A tryptophan on a strand of the target lay among the antibody loops at this site, with hydrophobic side chains, glutamates and strand backbone nearby. The target was small ribosomal subunit protein bS6 from a candidate division WOR-3 bacterium, and the binder was an antibody Fv.

Target sequence: MRNYEMVVILDTALADTDRDSLIGKLKNIIEKKGKLQAMEIWGKRELAYEINHRKEGFYVIFNFEAPPETINELKQEIRMNKSYLRELIVRK

Starting design: VH: EVQLVESGGGLVQPGGSLRLSCAASGFAVLIYEIHWVRQAPGKGLEWVASINELLKEISYADSVKGRFTISADTSKNTAYLQMNSLRAEDTAVYYCARESYSDNAGSSEDNSIGMAYWGQGTLVTVSS VL: DIQMTQSPSSLSASVGDRVTITCRASQSISNKLAWYQQKPGKAPKLLIYSASSLQSGVPSRFSGSRSGTDFTLTISSLQPEDFATYYCQQIYSSTYTFGQGTKVEIK

Here is the predicted structure of the unmutated complex.
């Protein structure tokens, strides 16, 4: 079990309910074998560079404790859905 | 636990330089925005500078522009405030603080709640 | 720059009193205002965010409200530990401006 911080950048074109559903999927992956400690929503921000023809992204930060296999599951979920513009995971 | 520890304060002559450090633990300086806030003896709080390393965003108060430089070293998880051309009015306790965000944003563009975590400060004295 | 005009600069009150501190922004800042408490020799402590939301661990006797560009911090029944200096801060623009502070002293 290690402590992580994850930033996820979501497509701002998503409806609020679809965005909440994607956030919920990430929470579920974390809670399967780990523990979500905090979630912080930065909200809409201008991207430093364009991703998939988007100039803005919706930023969410997750603080959690989990085994290493959870990280692989998160990366796989994010890779499978184009509505995730980017992720960054930092071990604490 | 989130902690911020300032260091590098001291006595310096007018025109001199000093570099302050803000060592962070319990969170990544790469991800969270760091602010410097100062307080002259017997005076109120004055916001000085901020850095968001993830977004490459830096801001300064007009009173320090061109003299102070904020930076971060993500490998050391530390933020810095390089202070040059120091003046007597720069005498203050310097705090570093971390910005935090709400977990309930709706469609809001910016969900900052302000600075929930502060260091204990480091004193800078600028005098002859 | 957005100016934050805080009043009064100081006040004297007794334990149990209702205390009201006001802060006025020089332009609209939406609800992007925080309130802080600072005791001598200590770092500030966040009390209220988004004008009226209570930070975790802060007693319910503290409350905040907004009317246009006027913001109010209220302590419903002053306690001995509430003698401190209070600051408002706008977090709307990229240059976060504080009010000048309000010192709350025991009468």
């Amino acid at each position: 079990m290690r402590n992580y911080e994850m930033v996820v950048i979501l497509d701002t074109a998503l409806a609020d309910t679809d965005r909440d559903s994607l956030i919920g999927k990430l929470k579920n992956i974390i809670e399967k074998k780990g523990k979500l400690q905090a979630m912080e929503i930065w909200g809409k921000r201008e991207l430093a560079y364009e991703i998939n023809h988007r100039k803005e992204g919706f930023y969410v930060i997750f603080n959690f404790e989990a085994p290493p296999e959870t990280i692989n599951e998160l990366k796989q979920e994010i890779r499978m859905n184009k509505s995730y513009l980017r992720e960054l995971i930092v071990r604490k | 636990e989130v902690q911020l520890v300032e260091s590098g304060g001291g006595l310096v002559q007018p025109g001199g330089s000093l570099r302050l450090s803000c060592a962070a633990s319990g969170f990544a300086v790469l991800i969270y925005e760091i602010h410097w806030v100062r307080q002259a003896p017997g005076k109120g709080l004055e916001w000085v500078a901020s850095i968001n390393e993830l977004l490459k965003e830096i801001s300064y108060a007009d009173s320090v522009k061109g003299r102070f430089t904020i930076s971060a070293d993500t490998s050391k998880n530390t933020a810095y405030l390089q202070m040059n051309s120091l003046r007597a009015e720069d005498t203050a306790v310097y705090y570093c603080a971390r910005e935090s965000y709400s977990d309930n944003a709706g469609s809001s563009e910016d969900n900052s709640i302000g600075m929930a975590y502060w260091g204990q400060g480091t004193l800078v004295t600028v005098s002859s | 720059d957005i100016q934050m005009t805080q009043s009064p600069s100081s006040l004297s009150a007794s334990v149990g009193d209702r205390v009201t501190i006001t802060c006025r922004a020089s332009q609209s800042i939406s609800n992007k205002l925080a309130w802080y408490q600072q005791k001598p020799g200590k770092a500030p402590k966040l009390l209220i965010y988004s004008a009226s939301s209570l930070q975790s661990g802060v007693p319910s006797r503290f409350s905040g409200s907004r009317s246009g560009t006027d913001f109010t911090l209220t302590i419903s029944s002053l306690q001995p530990e509430d003698f401190a200096t209070y600051y408002c801060q706008q977090i709307y623009s990229s240059t976060y401006t504080f009010g000048q502070g309000t010192k709350v002293e025991i009468k």

All structures and effects described here were predicted by computation rather than measured. Numbering is sequential along each chain, not by an antibody scheme.

That tryptophan was target Trp42. In the starting design, VH Asn52, Leu54 and Leu55 from CDR-H2 lay against it, as did Tyr101 from CDR-H3. CDR-H3 also made backbone hydrogen bonds along target residues 40 to 44, and VH Arg98 formed a salt bridge with target Glu40. CDR-H1 covered target Glu5, Val7 and Ile61.

The first candidate combined A28H and E33N in CDR-H1. VH Ala28 had offered only a backbone hydrogen bond to target Glu5, and VH Glu33 had no steady contact. Predicted binding went up against the starting design, and both substitutions were carried forward. His28 kept the backbone bond, added hydrogen bonds to target Glu5 and the Arg91 backbone, and rested against Val90 and Lys92. A ring able to both pack and hydrogen-bond plausibly suited this mixed surface, though VH Asn33, still without steady contact, may have contributed.

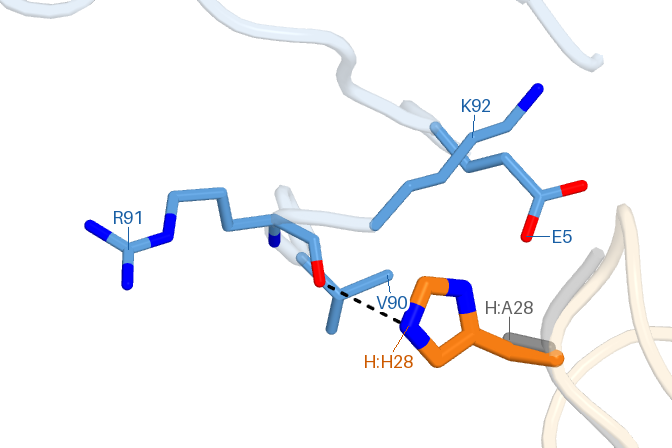
VH A28H with target Glu5, Val90, Arg91 and Lys92, showing the old side chain in gray, the new in orange and the target's residues in blue. Only one of the repeated predictions is pictured each time, with dashes for its possible hydrogen bonds; only those that persist from model to model count as bonds in the text.

Y101E replaced VH Tyr101, which leaned on target Trp42 and hydrogen-bonded through its backbone to Glu40. Following this substitution, the binder was predicted to bind far less tightly than the best design so far. No reliable pose emerged. Glutamate probably failed to replace the aromatic packing while bringing a like charge near target Glu40.

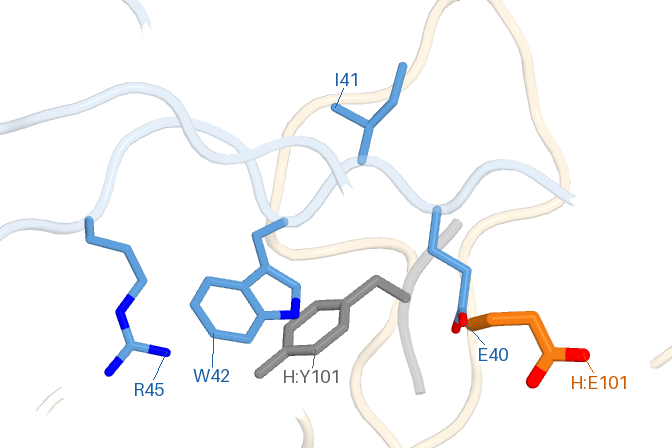
VH Y101E laid onto the earlier design's pose, with target Glu40, Ile41, Trp42 and Arg45.

L30I and S102D came together. VH Leu30 grazed target Leu88, and VH Ser102 paired backbone to backbone with target Ile41. In this variant, predicted recognition of the target was far poorer. The complex could not be modelled with confidence. Either the branched isoleucine or the new charge may have disturbed its loop.

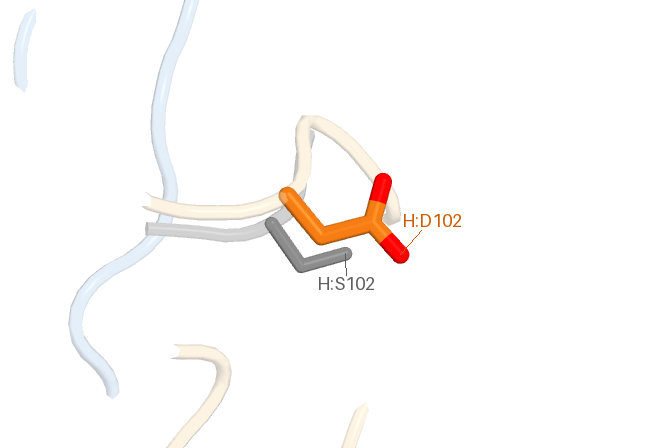
VH S102D, with no target residue close enough to be drawn.

The next candidate carried L55F and S108E. VH Leu55 sat against target Trp42 and Tyr59, while VH Ser108 shared a backbone hydrogen bond with target Lys44. With this pair, the modelled association seemed to deteriorate. Phe55 extended the packing to target Arg45. Glu108 kept the backbone bond and formed a salt bridge with target Arg19, but also approached Asp16, whose like charge may have offset that gain.

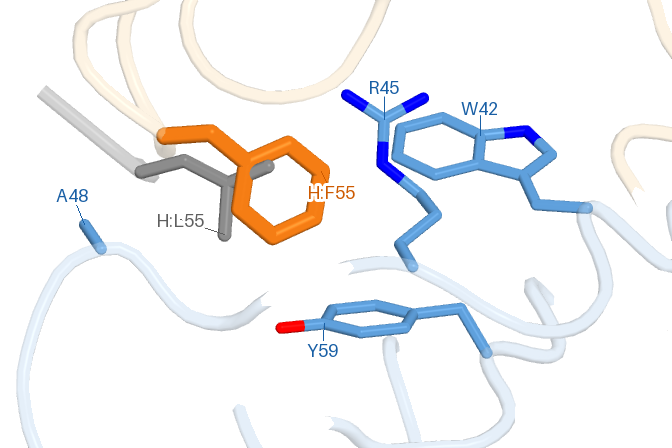
VH L55F with target Trp42, Arg45, Ala48 and Tyr59.

D110N removed a charge from CDR-H3. VH Asp110 had begun in a salt bridge with target Arg45, but in the best design so far it only brushed Trp42. Following D110N, the complex was predicted to be more stable, and the substitution was kept. Asn110 made the same faint contact, while VH Ile31 reached target Trp42 and VH Tyr101 gained a hydrogen bond to Arg45. The benefit may have been indirect, with a neutral amide letting the loop settle better.

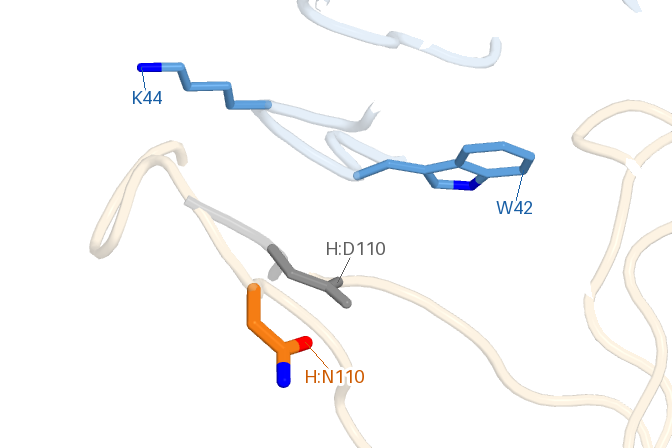
VH D110N with target Trp42 and Lys44.

Y101R and N110I then altered VH Tyr101, which touched target Glu40, Trp42 and Arg45, and VH Asn110, at the fringe of Trp42. Predicted binding fell steeply against the best design so far, and no dependable pose was found. Isoleucine may have shared the blame, but replacing Tyr101 had now gone badly with either charge, suggesting that its ring mattered.

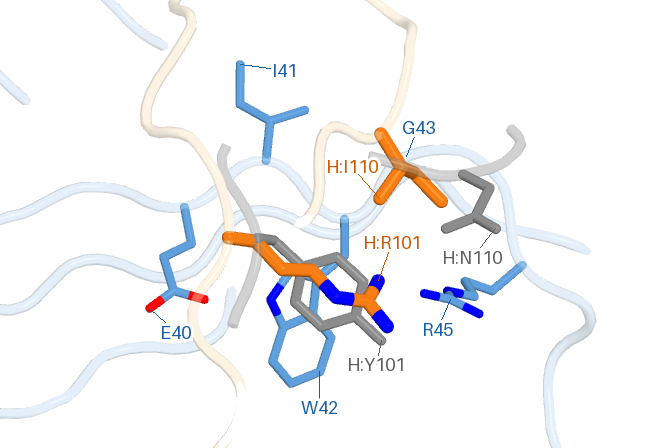
VH Y101R and N110I with target Glu40, Ile41, Trp42, Gly43 and Arg45.

I58T changed VH Ile58, a CDR-H2 residue without steady target contact. The binder was expected to bind about as tightly as before, and the substitution was not kept. Thr58 also stayed clear of the target, which probably explains the tolerance. Several contacts shifted elsewhere, including loss of the bond from VH Tyr101 to target Arg45, with little net effect.

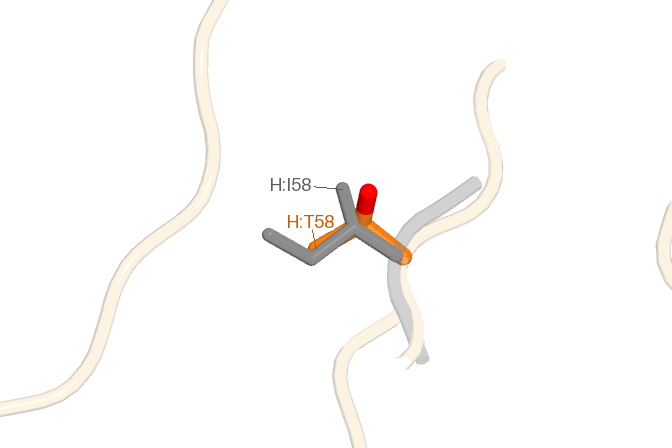
VH I58T, with no target residue near enough to be shown.

S102L and D103L placed adjacent leucines in CDR-H3. VH Ser102 had its backbone bond to target Ile41, and VH Asp103 lightly touched Met39 and Ile41. Predicted recognition was poorer in this variant. Leu102 preserved the backbone bond, and Leu103 lay against target Glu40. Leucine offers a carboxylate no polar partner, so the added bulk may have been poorly placed.

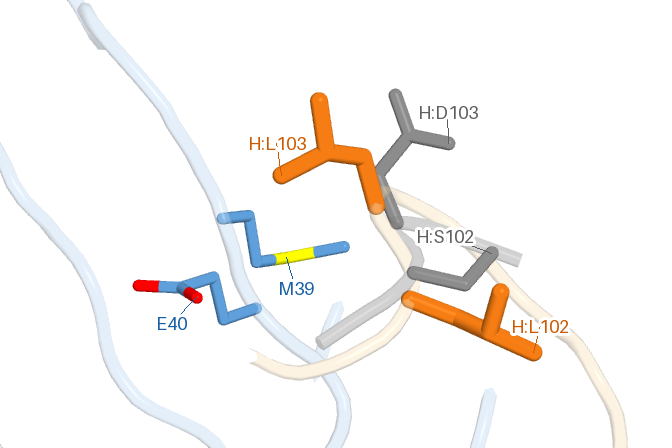
VH S102L and D103L with target Met39 and Glu40.

L55Y and A105F enlarged VH Leu55, beside target Trp42 and Tyr59, and VH Ala105, which rested on target Ile41. With these substitutions, the computed association appeared to weaken. Yet Tyr55 added packing and a hydrogen bond to target Arg45, and Phe105 spread onto Asp20, Ile23 and Met39. VH Tyr101 lost its own bond to Arg45, but the contacts did not clearly explain the decline. A larger footprint was no guarantee of a better fit.

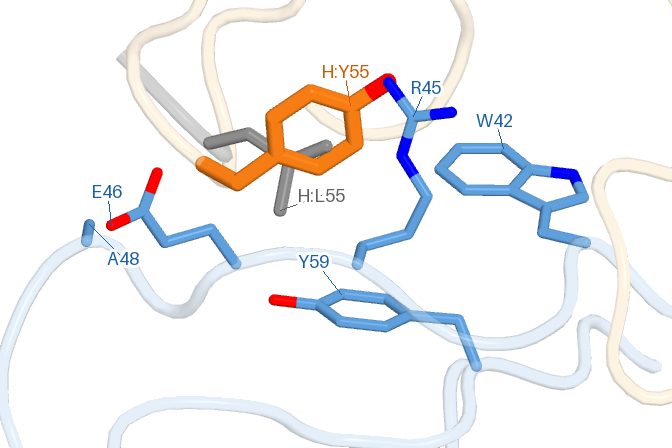
VH L55Y with target Trp42, Arg45, Glu46, Ala48 and Tyr59.

L30V and Y32F trimmed CDR-H1. VH Leu30 skimmed target Leu88, while VH Tyr32 lay on Ile61 and hydrogen-bonded to Glu5 and Asn63. The resulting complex was predicted to be less stable. Val30 had no steady contact, and Phe32 packed against target Glu5 and Ile61 without hydrogen bonds. The missing hydroxyl was a likely cost, although the shorter residue at 30 could also have mattered.

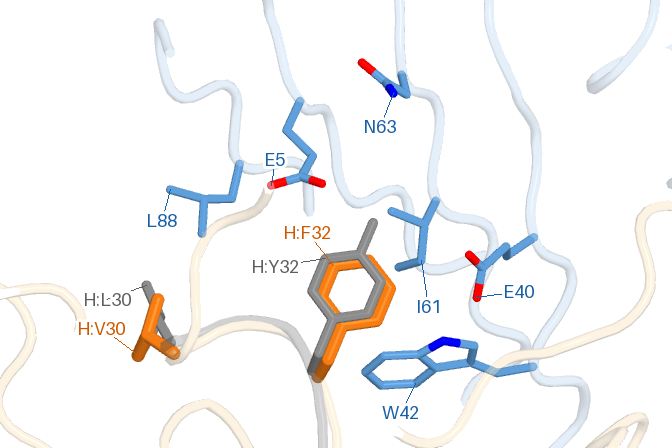
VH Y32F and L30V with target Glu5, Glu40, Trp42, Ile61, Asn63 and Leu88.

E57D and S102G shortened VH Glu57, which formed a salt bridge with target Arg45, and VH Ser102, the backbone partner of target Ile41. Predicted binding was flat against the best design so far, and neither was adopted. Both interactions survived. Position 102 apparently worked through its main chain, so its side chain could be dropped, whereas larger ones had appeared only in lower-ranked candidates.

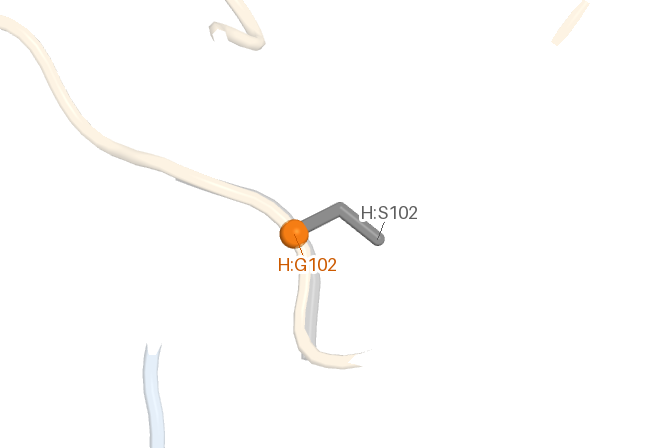
VH S102G, with no target residue within drawing range.

N33E restored the original glutamate and was paired with N52G. VH Asn33 had marginal contact with target Arg45, as did VH Asn52 with Trp42. This binder was predicted to hold the target about as tightly as the best design so far, which remained in place. Glu33 packed against target Trp42 and formed a salt bridge with Arg45, while Gly52 lost contact. Gains and losses may have cancelled, or neither position mattered much.

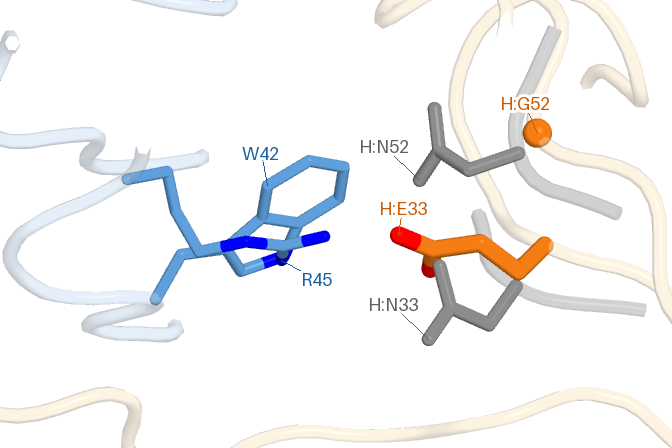
VH N33E and N52G with target Trp42 and Arg45.

I31W and N111L changed VH Ile31, nestled among target Glu5, Val7, Trp42 and Ile61, and VH Asn111, which hydrogen-bonded to the target Ile41 backbone. Predicted recognition was much poorer, and the variant had no trustworthy pose. Tryptophan may have been too large for that space, and leucine could not supply a side-chain hydrogen bond. Either might have sufficed.

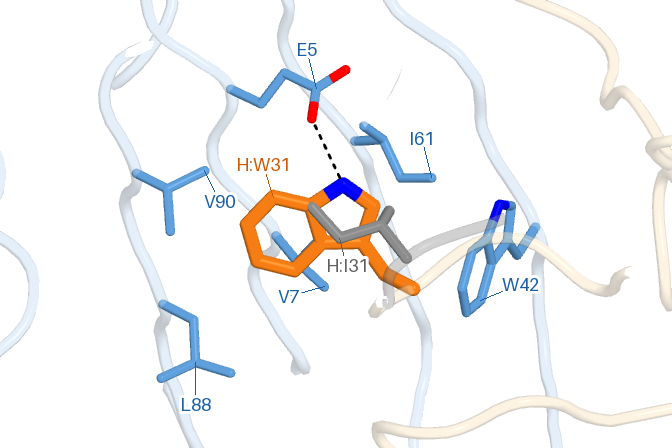
VH I31W with target Glu5, Val7, Trp42, Ile61, Leu88 and Val90.

N52S and S108F were tried together. VH Asn52 lay at the edge of target Trp42, and VH Ser108 contributed only its backbone bond to Lys44. With this pair, the modelled association seemed to improve, and both were carried forward. Ser52 remained peripheral. Phe108 kept the backbone bond and packed against target Thr12, Arg19, Lys44 and Phe58. A neutral ring could plausibly use the nonpolar parts of those side chains without the repulsion glutamate had met, though its effect was not separated from that of Ser52.

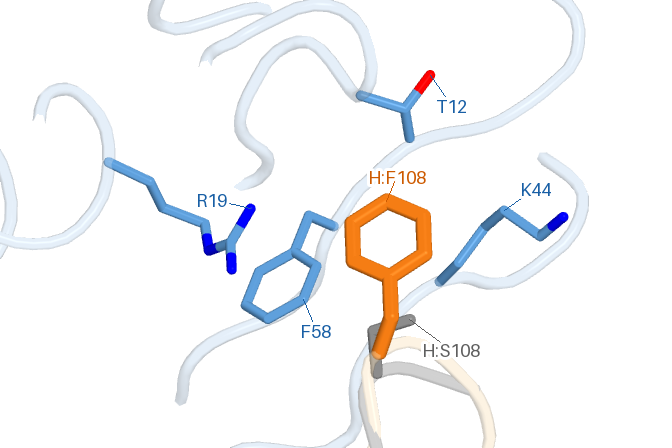
VH S108F with target Thr12, Arg19, Lys44 and Phe58.

Y32I replaced VH Tyr32, which now packed against target Glu5, Glu40 and Ile61 and hydrogen-bonded to Glu40 and Asn63. Following this substitution, the complex was predicted to be far less stable. Ile32 retained only the Ile61 contact, and VH Ile31 and Ala105 lost their hold on target Val7 and Ile41, respectively. Together with the phenylalanine variant, this suggested that the site used both the ring and the hydroxyl.

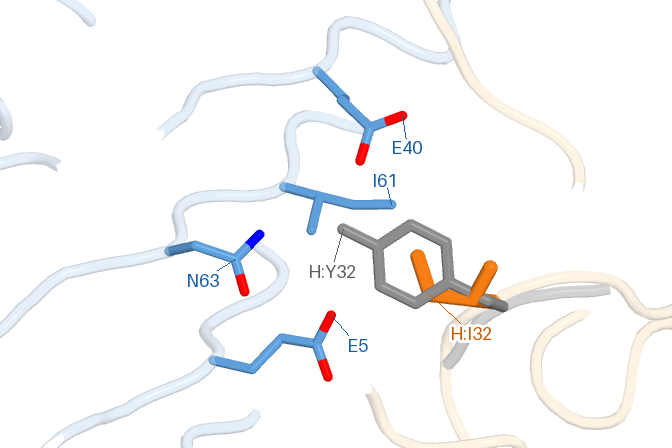
VH Y32I with target Glu5, Glu40, Ile61 and Asn63.

F27L and N111Y altered VH Phe27, which scarcely reached target Glu5, and VH Asn111, which hydrogen-bonded to the backbone of target Ile41 and Trp42. Predicted binding dropped sharply against the best design so far. Leu27 stayed marginal, while Tyr111 leaned on Ile41 with both hydrogen bonds gone, and VH Tyr32 lost target Glu40. A small amide probably fitted this strand better than a bulky side chain, although Leu27 may also have reshaped CDR-H1.

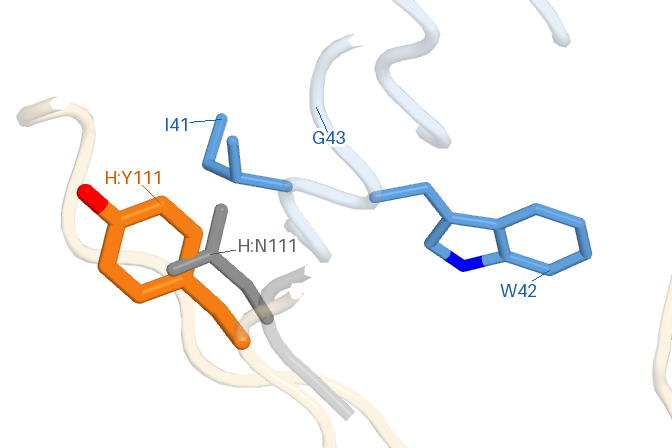
VH N111Y with target Ile41, Trp42 and Gly43.

The overall best design therefore carried VH A28H, E33N, N52S, S108F and D110N, with VL unchanged. It ranked far above the start, and its interface was predicted with confidence.

Final design: VH: EVQLVESGGGLVQPGGSLRLSCAASGFHVLIYNIHWVRQAPGKGLEWVASISELLKEISYADSVKGRFTISADTSKNTAYLQMNSLRAEDTAVYYCARESYSDNAGSFENNSIGMAYWGQGTLVTVSS VL: DIQMTQSPSSLSASVGDRVTITCRASQSISNKLAWYQQKPGKAPKLLIYSASSLQSGVPSRFSGSRSGTDFTLTISSLQPEDFATYYCQQIYSSTYTFGQGTKVEIK

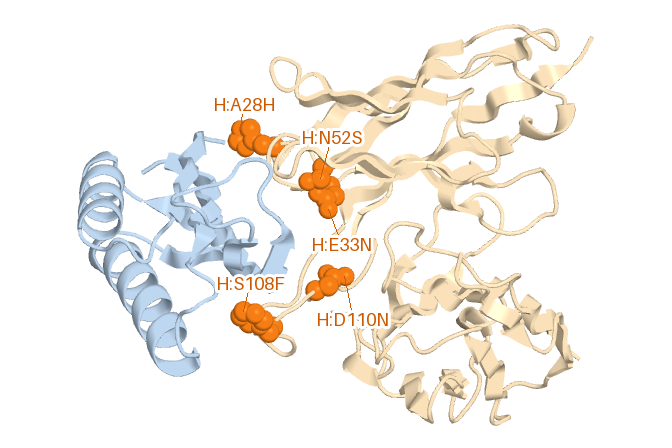
The whole final complex, with the target in pale blue, the binder in pale orange and the side chains that differ from the start as orange spheres.

The predictions favored a binder that surrounded target Trp42 with an aromatic ring at VH 101 and leucines at 54 and 55. Along target residues 40 to 44, they favored intact backbone pairing, a small residue at VH 102 and asparagine at 111. The patch around target Glu5, Glu40, Ile61 and Asn63 suited tyrosine at VH 32, with isoleucine at 31 and Arg98 pairing with Glu40. At the margins, the preferred designs had histidine at VH 28, phenylalanine at 108 and neutral asparagine at 110.

The predictions argued most directly against glutamate at VH 101 and isoleucine at 32. On the weaker evidence of paired substitutions, they also disfavored arginine at 101, aromatic rings at 55, an acid at 108 near target Asp16, and extra bulk at 31, 102, 105 or 111.